# Mutations in a minibinder for a Sphingobacterium CRP-like cAMP-binding protein

Target (possibly one domain of the protein): MQQNLNYQFLKAVLAKHKTPNDELLTAILDQSRVKSYEAKEILLRAGEIHTKIVLVQEGKAVALEKVDRTKHLDWIWSPTDVIIHASSSLEERGSDVDIVFPIASTTLEIDLIDLFRIREQFTELNYYFNQFLAQKNNKLRKHIRWVKRTDAKERIAQFRDEHKEIYYIITDELKAGYLNMSLRWFQKNK

Starting binder, 64 residues: MSATEELRDLFRRVAEGKDEREDLRKTFARIRGNRTKEEFYEAFRDLRDEFGGDQISDILIALF

Backbone model:
């Protein structure tokens, strides 16, 4: 039963882009582990090497960046999202974010080394990997447009509706930063 | 040659951006050979001071 749920979950993640080969799904699952995290547990600290690809099965993950002694909410991952940290130019040492679970969460995780080896047998994996990176870029572009086009009350309401599970758990300071507004303006309009 | 030494050379080449991507991928595949994941994790830790953890992470993504 658990293995069937993980198979269908992985299939759903990949099928957002195209229907996957069953042999590829099995190969990925054979090298994958389900992991449970308690609320406030850290997936990766700033400066650590990101050797895994992490799929959010249940819960939420957030990227927290330290800016001038304050934490900034940089990103949110929801169920079926893929956590791949690609954050900096290869010519420069990168940005520092922690990835944490603000609520109890479960993940499906696979080491990059295992994925490199699966890719040698299943070149189709290249397509999915490129789609995961492109999807994040598209979501970033949509986020930028959204914060430019919406008023404060509408933006806060839409954030609350999309992220009900963490809205009352994370601080107003983090929400304001993510929504591109001052803490004072957020509190006035929440 | 150790995994650390071969990866150092490869990582420098990836960071410099002068080599063809497919050549770098083939080199990484050769380095992977029969080595264990534990050998790679040890090498990544050895190289962390030289490249930084975030840069190593980005290099690994670029090699995929």
């Amino acid at each position: 039963m658990q293995q069937n749920l993980n198979y269908q979950f992985l299939k759903a993640v990949l099928a957002k882009h195209k229907t996957p080969n069953d042999e590829l799904l099995t190969a990925i699952l054979d090298q994958s582990r389900v992991k449970s995290y308690e609320a406030k547990e850290i997936l990766l600290r700033a400066g650590e090497i990101h050797t895994k690809i992490v799929l959010v099965q249940e819960g939420k993950a957030v990227a927290l960046e330290k800016v001038d002694r304050t934490k900034h909410l940089d990103w949110i991952w929801s169920p079926t999202d893929v956590i791949i940290h690609a954050s900096s130019s290869l010519e420069e040492r990168g940005s520092d974010v922690d990835i944490v679970f603000p609520i109890a969460s479960t993940t499906l995780e696979i080491d990059l080394i295992d994925l490199f080896r699966i890719r040698e047998q299943f070149t189709e994996l290249n397509y999915y990997f490129n789609q995961f990176l492109a999807q994040k870029n598209n979501k970033l572009r949509k986020h930028i447009r959204w914060v430019k086009r919406t008023d404060a009350k509408e933006r806060i309401a839409q954030f609350r509706d999309e992220h009900k599970e963490i809205y009352y758990i994370i601080t107003d300071e983090l929400k304001a930063g993510y929504l591109n507004m001052s803490l004072r303006w957020f509190q006035k309009n929440k | 040659m150790s995994a650390t030494e071969e990866l150092r050379d490869l990582f420098r080449r990836v960071a410099e951006g002068k080599d063809e991507r497919e050549d770098l991928r083939k080199t990484f595949a050769r380095i992977r050979g029969n080595r264990t994941k534990e050998e790679f994790y040890e090498a990544f830790r050895d190289l962390r001071d030289e490249f930084g953890g975030d840069q190593i992470s980005d290099i690994l993504i670029a090699l995929f």

The site has a helical face, where the target's I113, L115, F116, L125 and F129 lie among the charged D114, R117, R119 and E120. Beside it are D111, on a strand, and loops spanning G47–T51, I84–L90 and R93–D96. The binder meets these through helices 2, 3 and 4 and its C-terminal residue.

All structures here are computed, and every gain, loss or unchanged outcome is an estimate rather than a measurement. Each step mutates the reference, the best design so far, and is compared with it. Mutated positions always belong to the binder.

## Helix 3 and the surface around D111

Step 1 combines A15L in helix 1 with F40Y in helix 3, and the variant ranks far worse. In the reference, A15 only grazes the target's L90 and E91, while F40 rests against its I113. The variant cannot be placed reliably on the target. A hydroxyl may be unwelcome beside nonpolar I113, or leucine may crowd its surroundings, but the two effects are not separated.

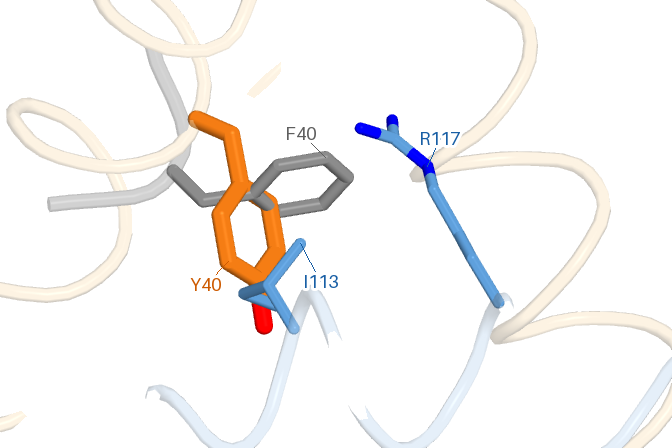
F40Y near target I113 and R117, with the variant laid onto the earlier pose; the old side chain is gray, the new one orange and target residues blue. Throughout, dashed lines are the polar contacts of just the one model drawn; some don't hold up in repeat predictions, and the text doesn't count them.

Step 2 pairs Y41H with D49W, both in helix 3, for a large predicted loss. Y41 lies against the target's T51 and hydrogen-bonds to its D111, whereas D49 makes only marginal contact with target R93. Again, no dependable binding mode emerges.

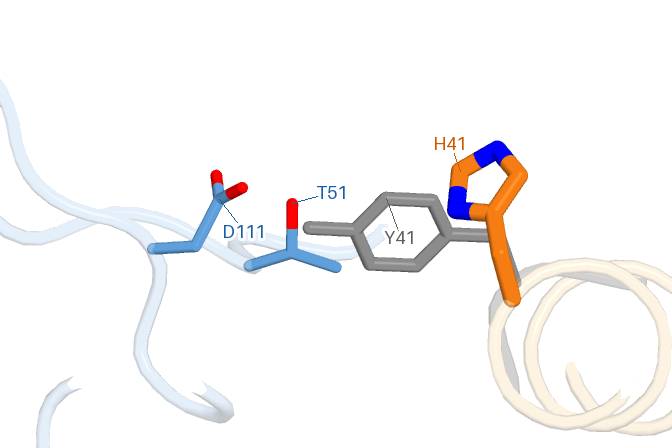
Y41H with target T51 and D111, the variant laid onto the earlier pose.

In step 3, Y41H alone ranks far worse, with an equally uncertain placement. It is therefore enough to unsettle the starting design without D49W. Histidine can donate a hydrogen bond, but its shorter reach may serve D111 less well in this background. The starting design remains the reference.

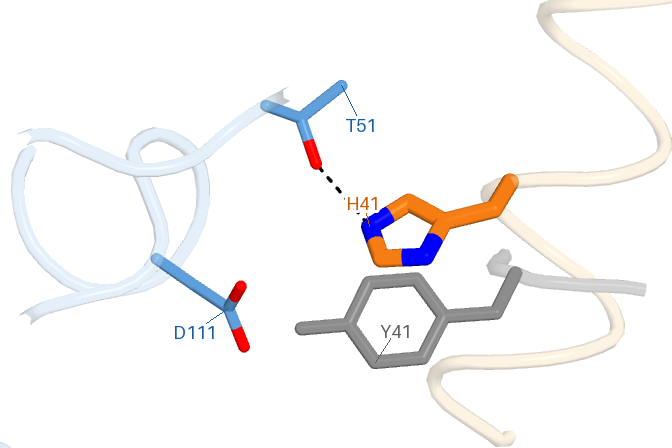
Y41H with target T51 and D111.

## Helices 2 and 3 around I113 and F116

Step 4 introduces R32L in helix 2, and predicted affinity increases. Arginine lay against the target's F116 and formed a salt bridge with its E120. Leucine gives up that bridge but touches target I113, F116 and R117, and its backbone hydrogen-bonds to R117. Elsewhere, binder F44 reaches target I113, I61 reaches L133, and the backbone of L63 bonds to R119. Covering the nonpolar patch appears to be worth more than a probably solvent-exposed ion pair. R32L is carried forward.

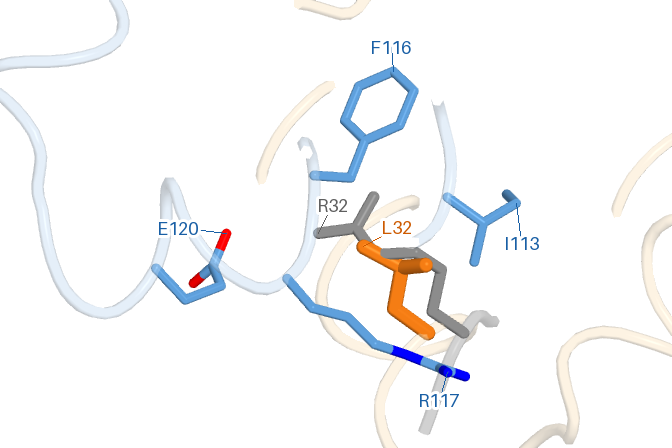
R32L with target I113, F116, R117 and E120.

Step 5 applies I31L and Y41H together, giving a predicted gain. Position 31, in helix 2, has no persistent target contact with either side chain. H41 keeps the tyrosine's contact with target T51 and hydrogen bond to D111, but no longer touches I113, and binder K37 loses its salt bridge to D111. These contacts do not explain the improvement. R32L, I31L or both may let the binder accommodate the histidine that was so costly in step 3. Both mutations enter the reference.

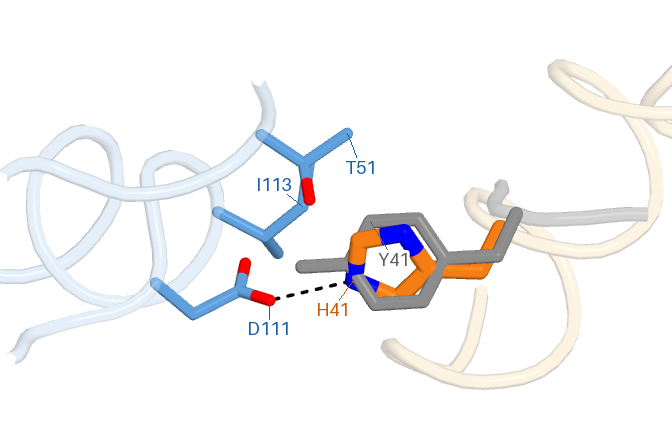
Y41H with target T51, D111 and I113.

## The flanks at F116 and G47–I49

Step 6 makes F28M, R48G and E50R, and the design ranks worse. M28, in helix 2, still meets the target's F116, though without an aromatic ring. In helix 3, R48 had hydrogen-bonded to the backbone of target G47, while glycine only brushes I49. Position 50 has no lasting contact before or after. The hydrogen bonds from binder D58 to target H85 and from L63 to R119 also disappear. Glycine may loosen the helix, but no single mutation can be blamed.

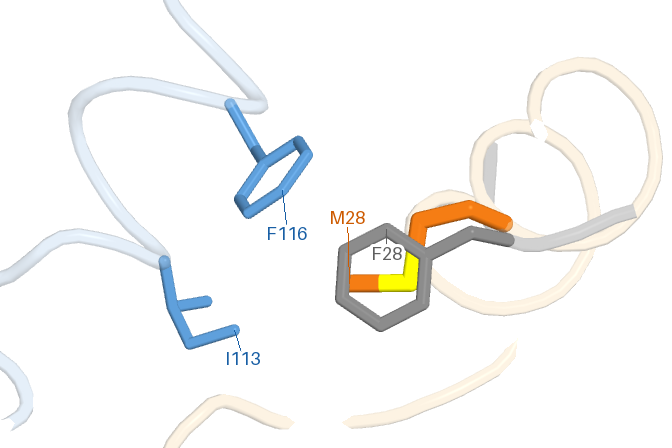
F28M with target I113 and F116.

With R48H and Q55G in step 7, predicted affinity is essentially unchanged. H48 preserves the bond to the backbone of target G47 and adds contact with I49. G55, in helix 4, lacks the glutamine's bond to the backbone of target L90. Nearby contacts reshuffle, with binder D54 replacing D58 as a hydrogen-bond partner of target H85. Gains and losses may cancel, and the reference stays as it is.

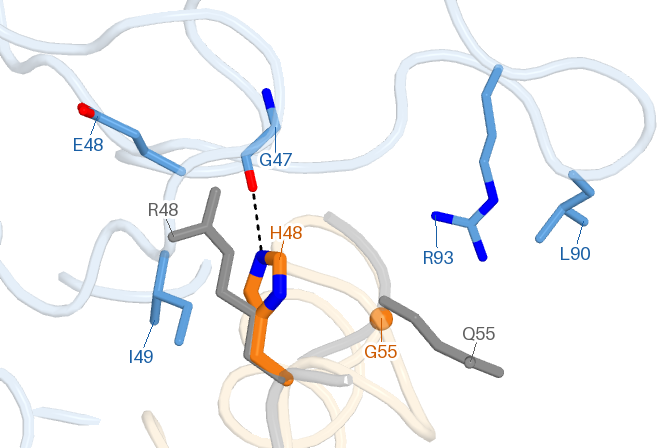
R48H and Q55G with target G47, E48, I49, L90 and R93.

## The C-terminus and helix 4

Step 8, F28R with F64V, brings a large predicted loss. R28 stays against the target's F116 and gains a salt bridge to its E120. The terminal F64 had nestled among target L115, F116, R119, L125 and F129, with a backbone hydrogen bond to R119. Valine reaches only F116 and F129 and loses that bond. An underfilled hydrophobic pocket is a likely cause, although F28R may contribute.

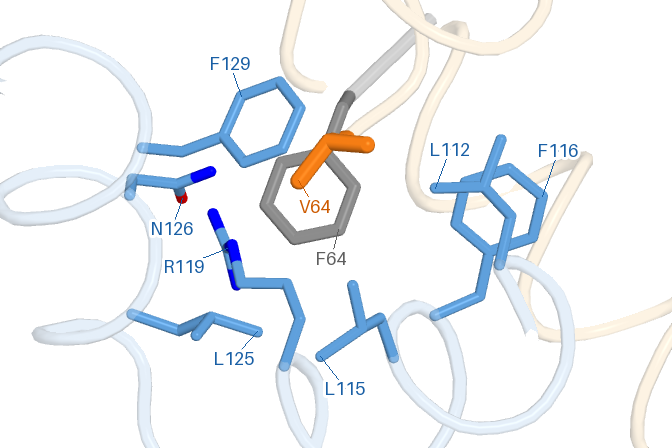
F64V with target L112, L115, F116, R119, L125, N126 and F129.

Step 9 combines D54E, S57M and F64W, and the variant ranks better. W64 retains the phenylalanine's contacts, extends to target L112 and hydrogen-bonds to N126, as the larger indole ring and its NH allow. In helix 4, M57 trades serine's bond to the backbone of target H50 and contact with H85 for packing against T51 and L112. The longer E54 spreads along target H85–S87 and adds a bond to the S87 backbone while keeping one to S95, though it remains near the like-charged D96. Each change is plausibly helpful, but none is isolated. All three are carried forward.

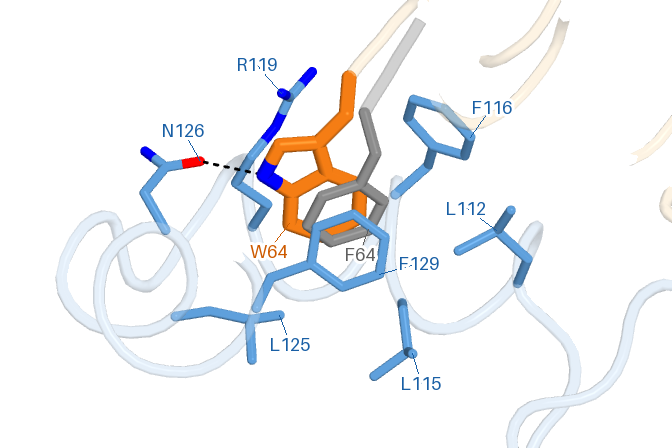
F64W with target L112, L115, F116, R119, L125, N126 and F129.

## Helix 3 and its adjoining loops

Predicted affinity decreases with F44R in step 10. The phenylalanine, in helix 3, spans the target's I49, T51 and I113, whereas arginine keeps only T51. Binder R48 also loses contact with target I49. A flexible, charged side chain seems a poor substitute for a broad ring between these isoleucines.

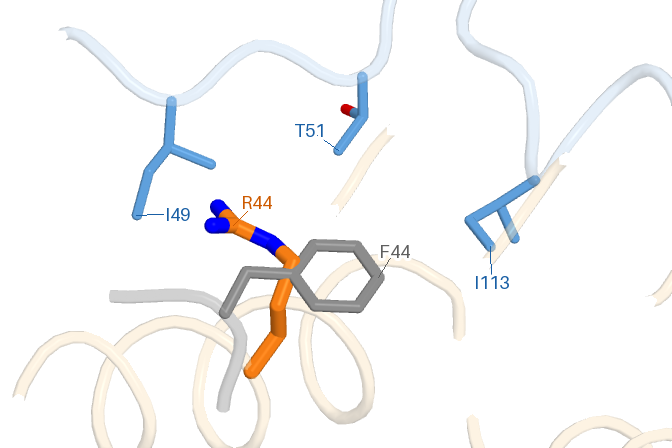
F44R with target I49, T51 and I113.

Step 11 places R35D in the loop between helices 2 and 3, and it ranks far worse. The backbone hydrogen bond to target R117 survives, and nearby packing merely shifts, with binder L32 leaving I113 as F28 reaches it. The contacts do not account for so large a loss. The charge reversal might disturb the loop or be repelled by the acidic residues on this face of the target.

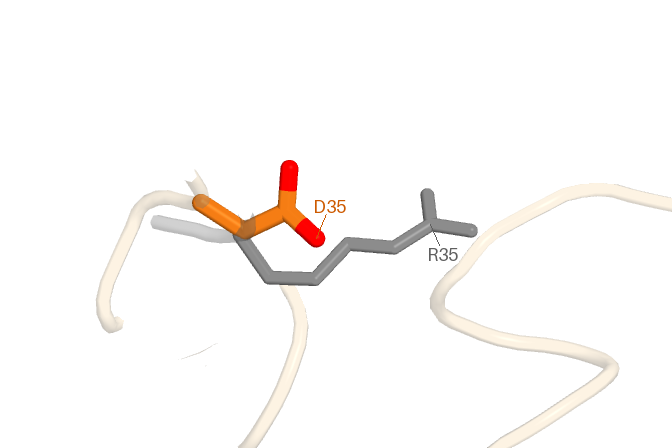
R35D, with no target residue close enough to be drawn.

Step 12 joins F51D, in the loop after helix 3, with L63Y in helix 4; the predicted loss is large. F51 had only skimmed the target's R93, and L63 its F116 and R119. Neither replacement makes a persistent contact. Binder F44 and I56 also lose target I49, and M57 loses T51. One or both original residues may support the binder's own packing and so position its interface.

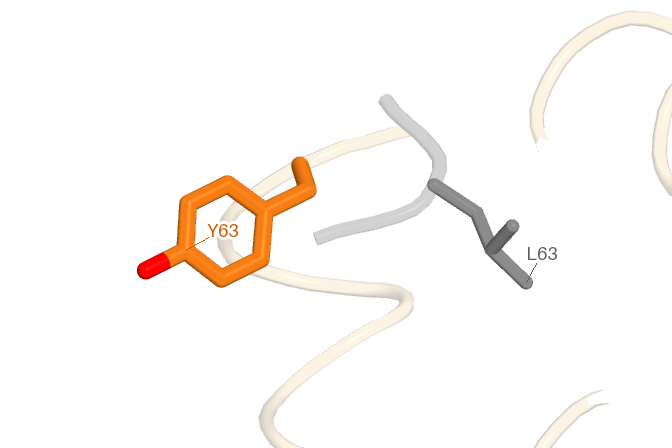
L63Y, with the old binder laid onto the new pose and no target residue close enough to be drawn.

## Helix 4 and the I84–L90 loop

In step 13, F44V with E54N ranks worse. Valine retains only a faint contact with target I49, consistent with the need for a broad nonpolar side chain suggested by step 10. N54 hydrogen-bonds to target H50 and H85 but gives up the glutamate's packing and its bonds to the S87 and S95 backbones. Relieving the like-charge pairing with target D96 does not offset the combined cost.

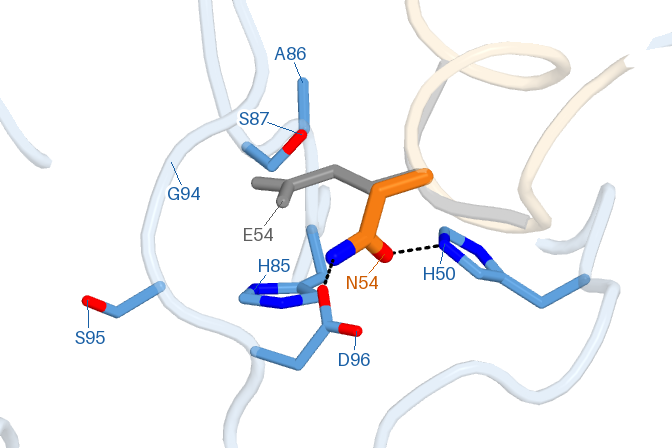
E54N with target H50, H85, A86, S87, G94, S95 and D96.

D58N, in step 14, leaves the ranking about level. Like aspartate, asparagine touches target A86 and hydrogen-bonds to the side chain and backbone of S87, while its other backbone partner shifts from S88 to S89. Hydrogen bonding seems to matter more here than charge. The reference keeps D58.

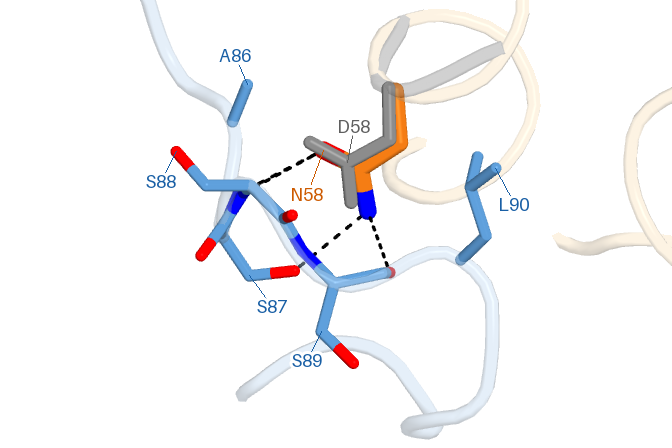
D58N with target A86, S87, S88, S89 and L90.

Step 15 makes E54D, I61F and W64F, and predicted affinity decreases. D54 retains only the contact with target G94. F64 occupies the same pocket as tryptophan but cannot hydrogen-bond to N126. Where I61 met target F129 and L133, F61 leaves L133 and reaches I53, I84–A86 and L112, while binder M57 loses L112. The wider contacts of F61 either fail to compensate for the two reversions or reflect crowding.

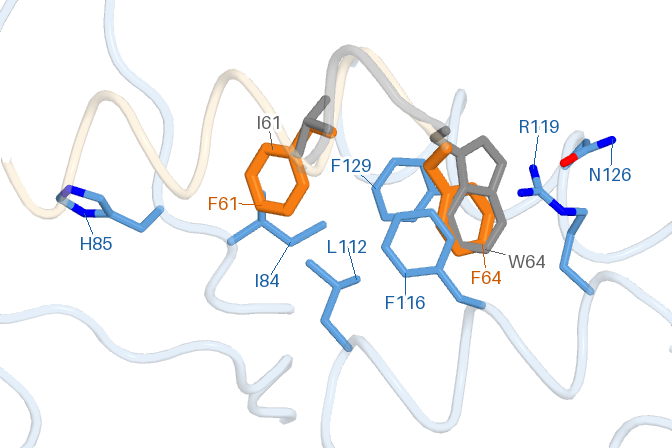
W64F and I61F with target I84, H85, L112, F116, R119, N126 and F129.

## What the predictions favor at this site

The best design is the reference from step 9, carrying I31L, R32L, Y41H, D54E, S57M and F64W. It ranks far better than the start, and its interface is predicted with confidence.

Final binder: MSATEELRDLFRRVAEGKDEREDLRKTFARLLGNRTKEEFHEAFRDLRDEFGGEQIMDILIALW

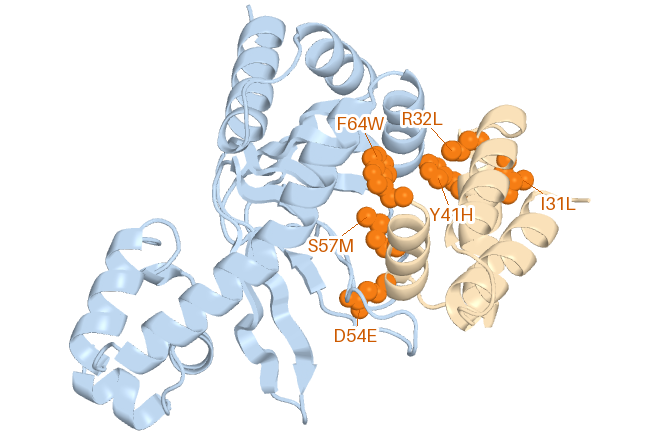
The final complex, with the target pale blue, the binder pale orange and side chains that differ from the start as orange spheres.

The predictions favor broad nonpolar coverage of the target's L112, I113, F116 and F129. On the binder, this means leucine at 32, an aromatic ring at 44 bridging target I49, T51 and I113, and a large aromatic at 64, where tryptophan also bonds to target N126. F28, F40, M57 and I61 complete this surface, though their contributions are not isolated.

Along the target's H85–S88 loop, the models favor polar side chains: glutamate at binder position 54, as part of a group of changes, and aspartate or asparagine at 58. Position 41 hydrogen-bonds to target D111, but histidine is tolerated there only in designs that also carry L31 and L32.

The predictions argue against arginine at 44, aspartate at 35, and combinations that shrink 44 or 64 or replace F51 and L63. Salt bridges to target E120 appear to be no substitute for hydrophobic packing.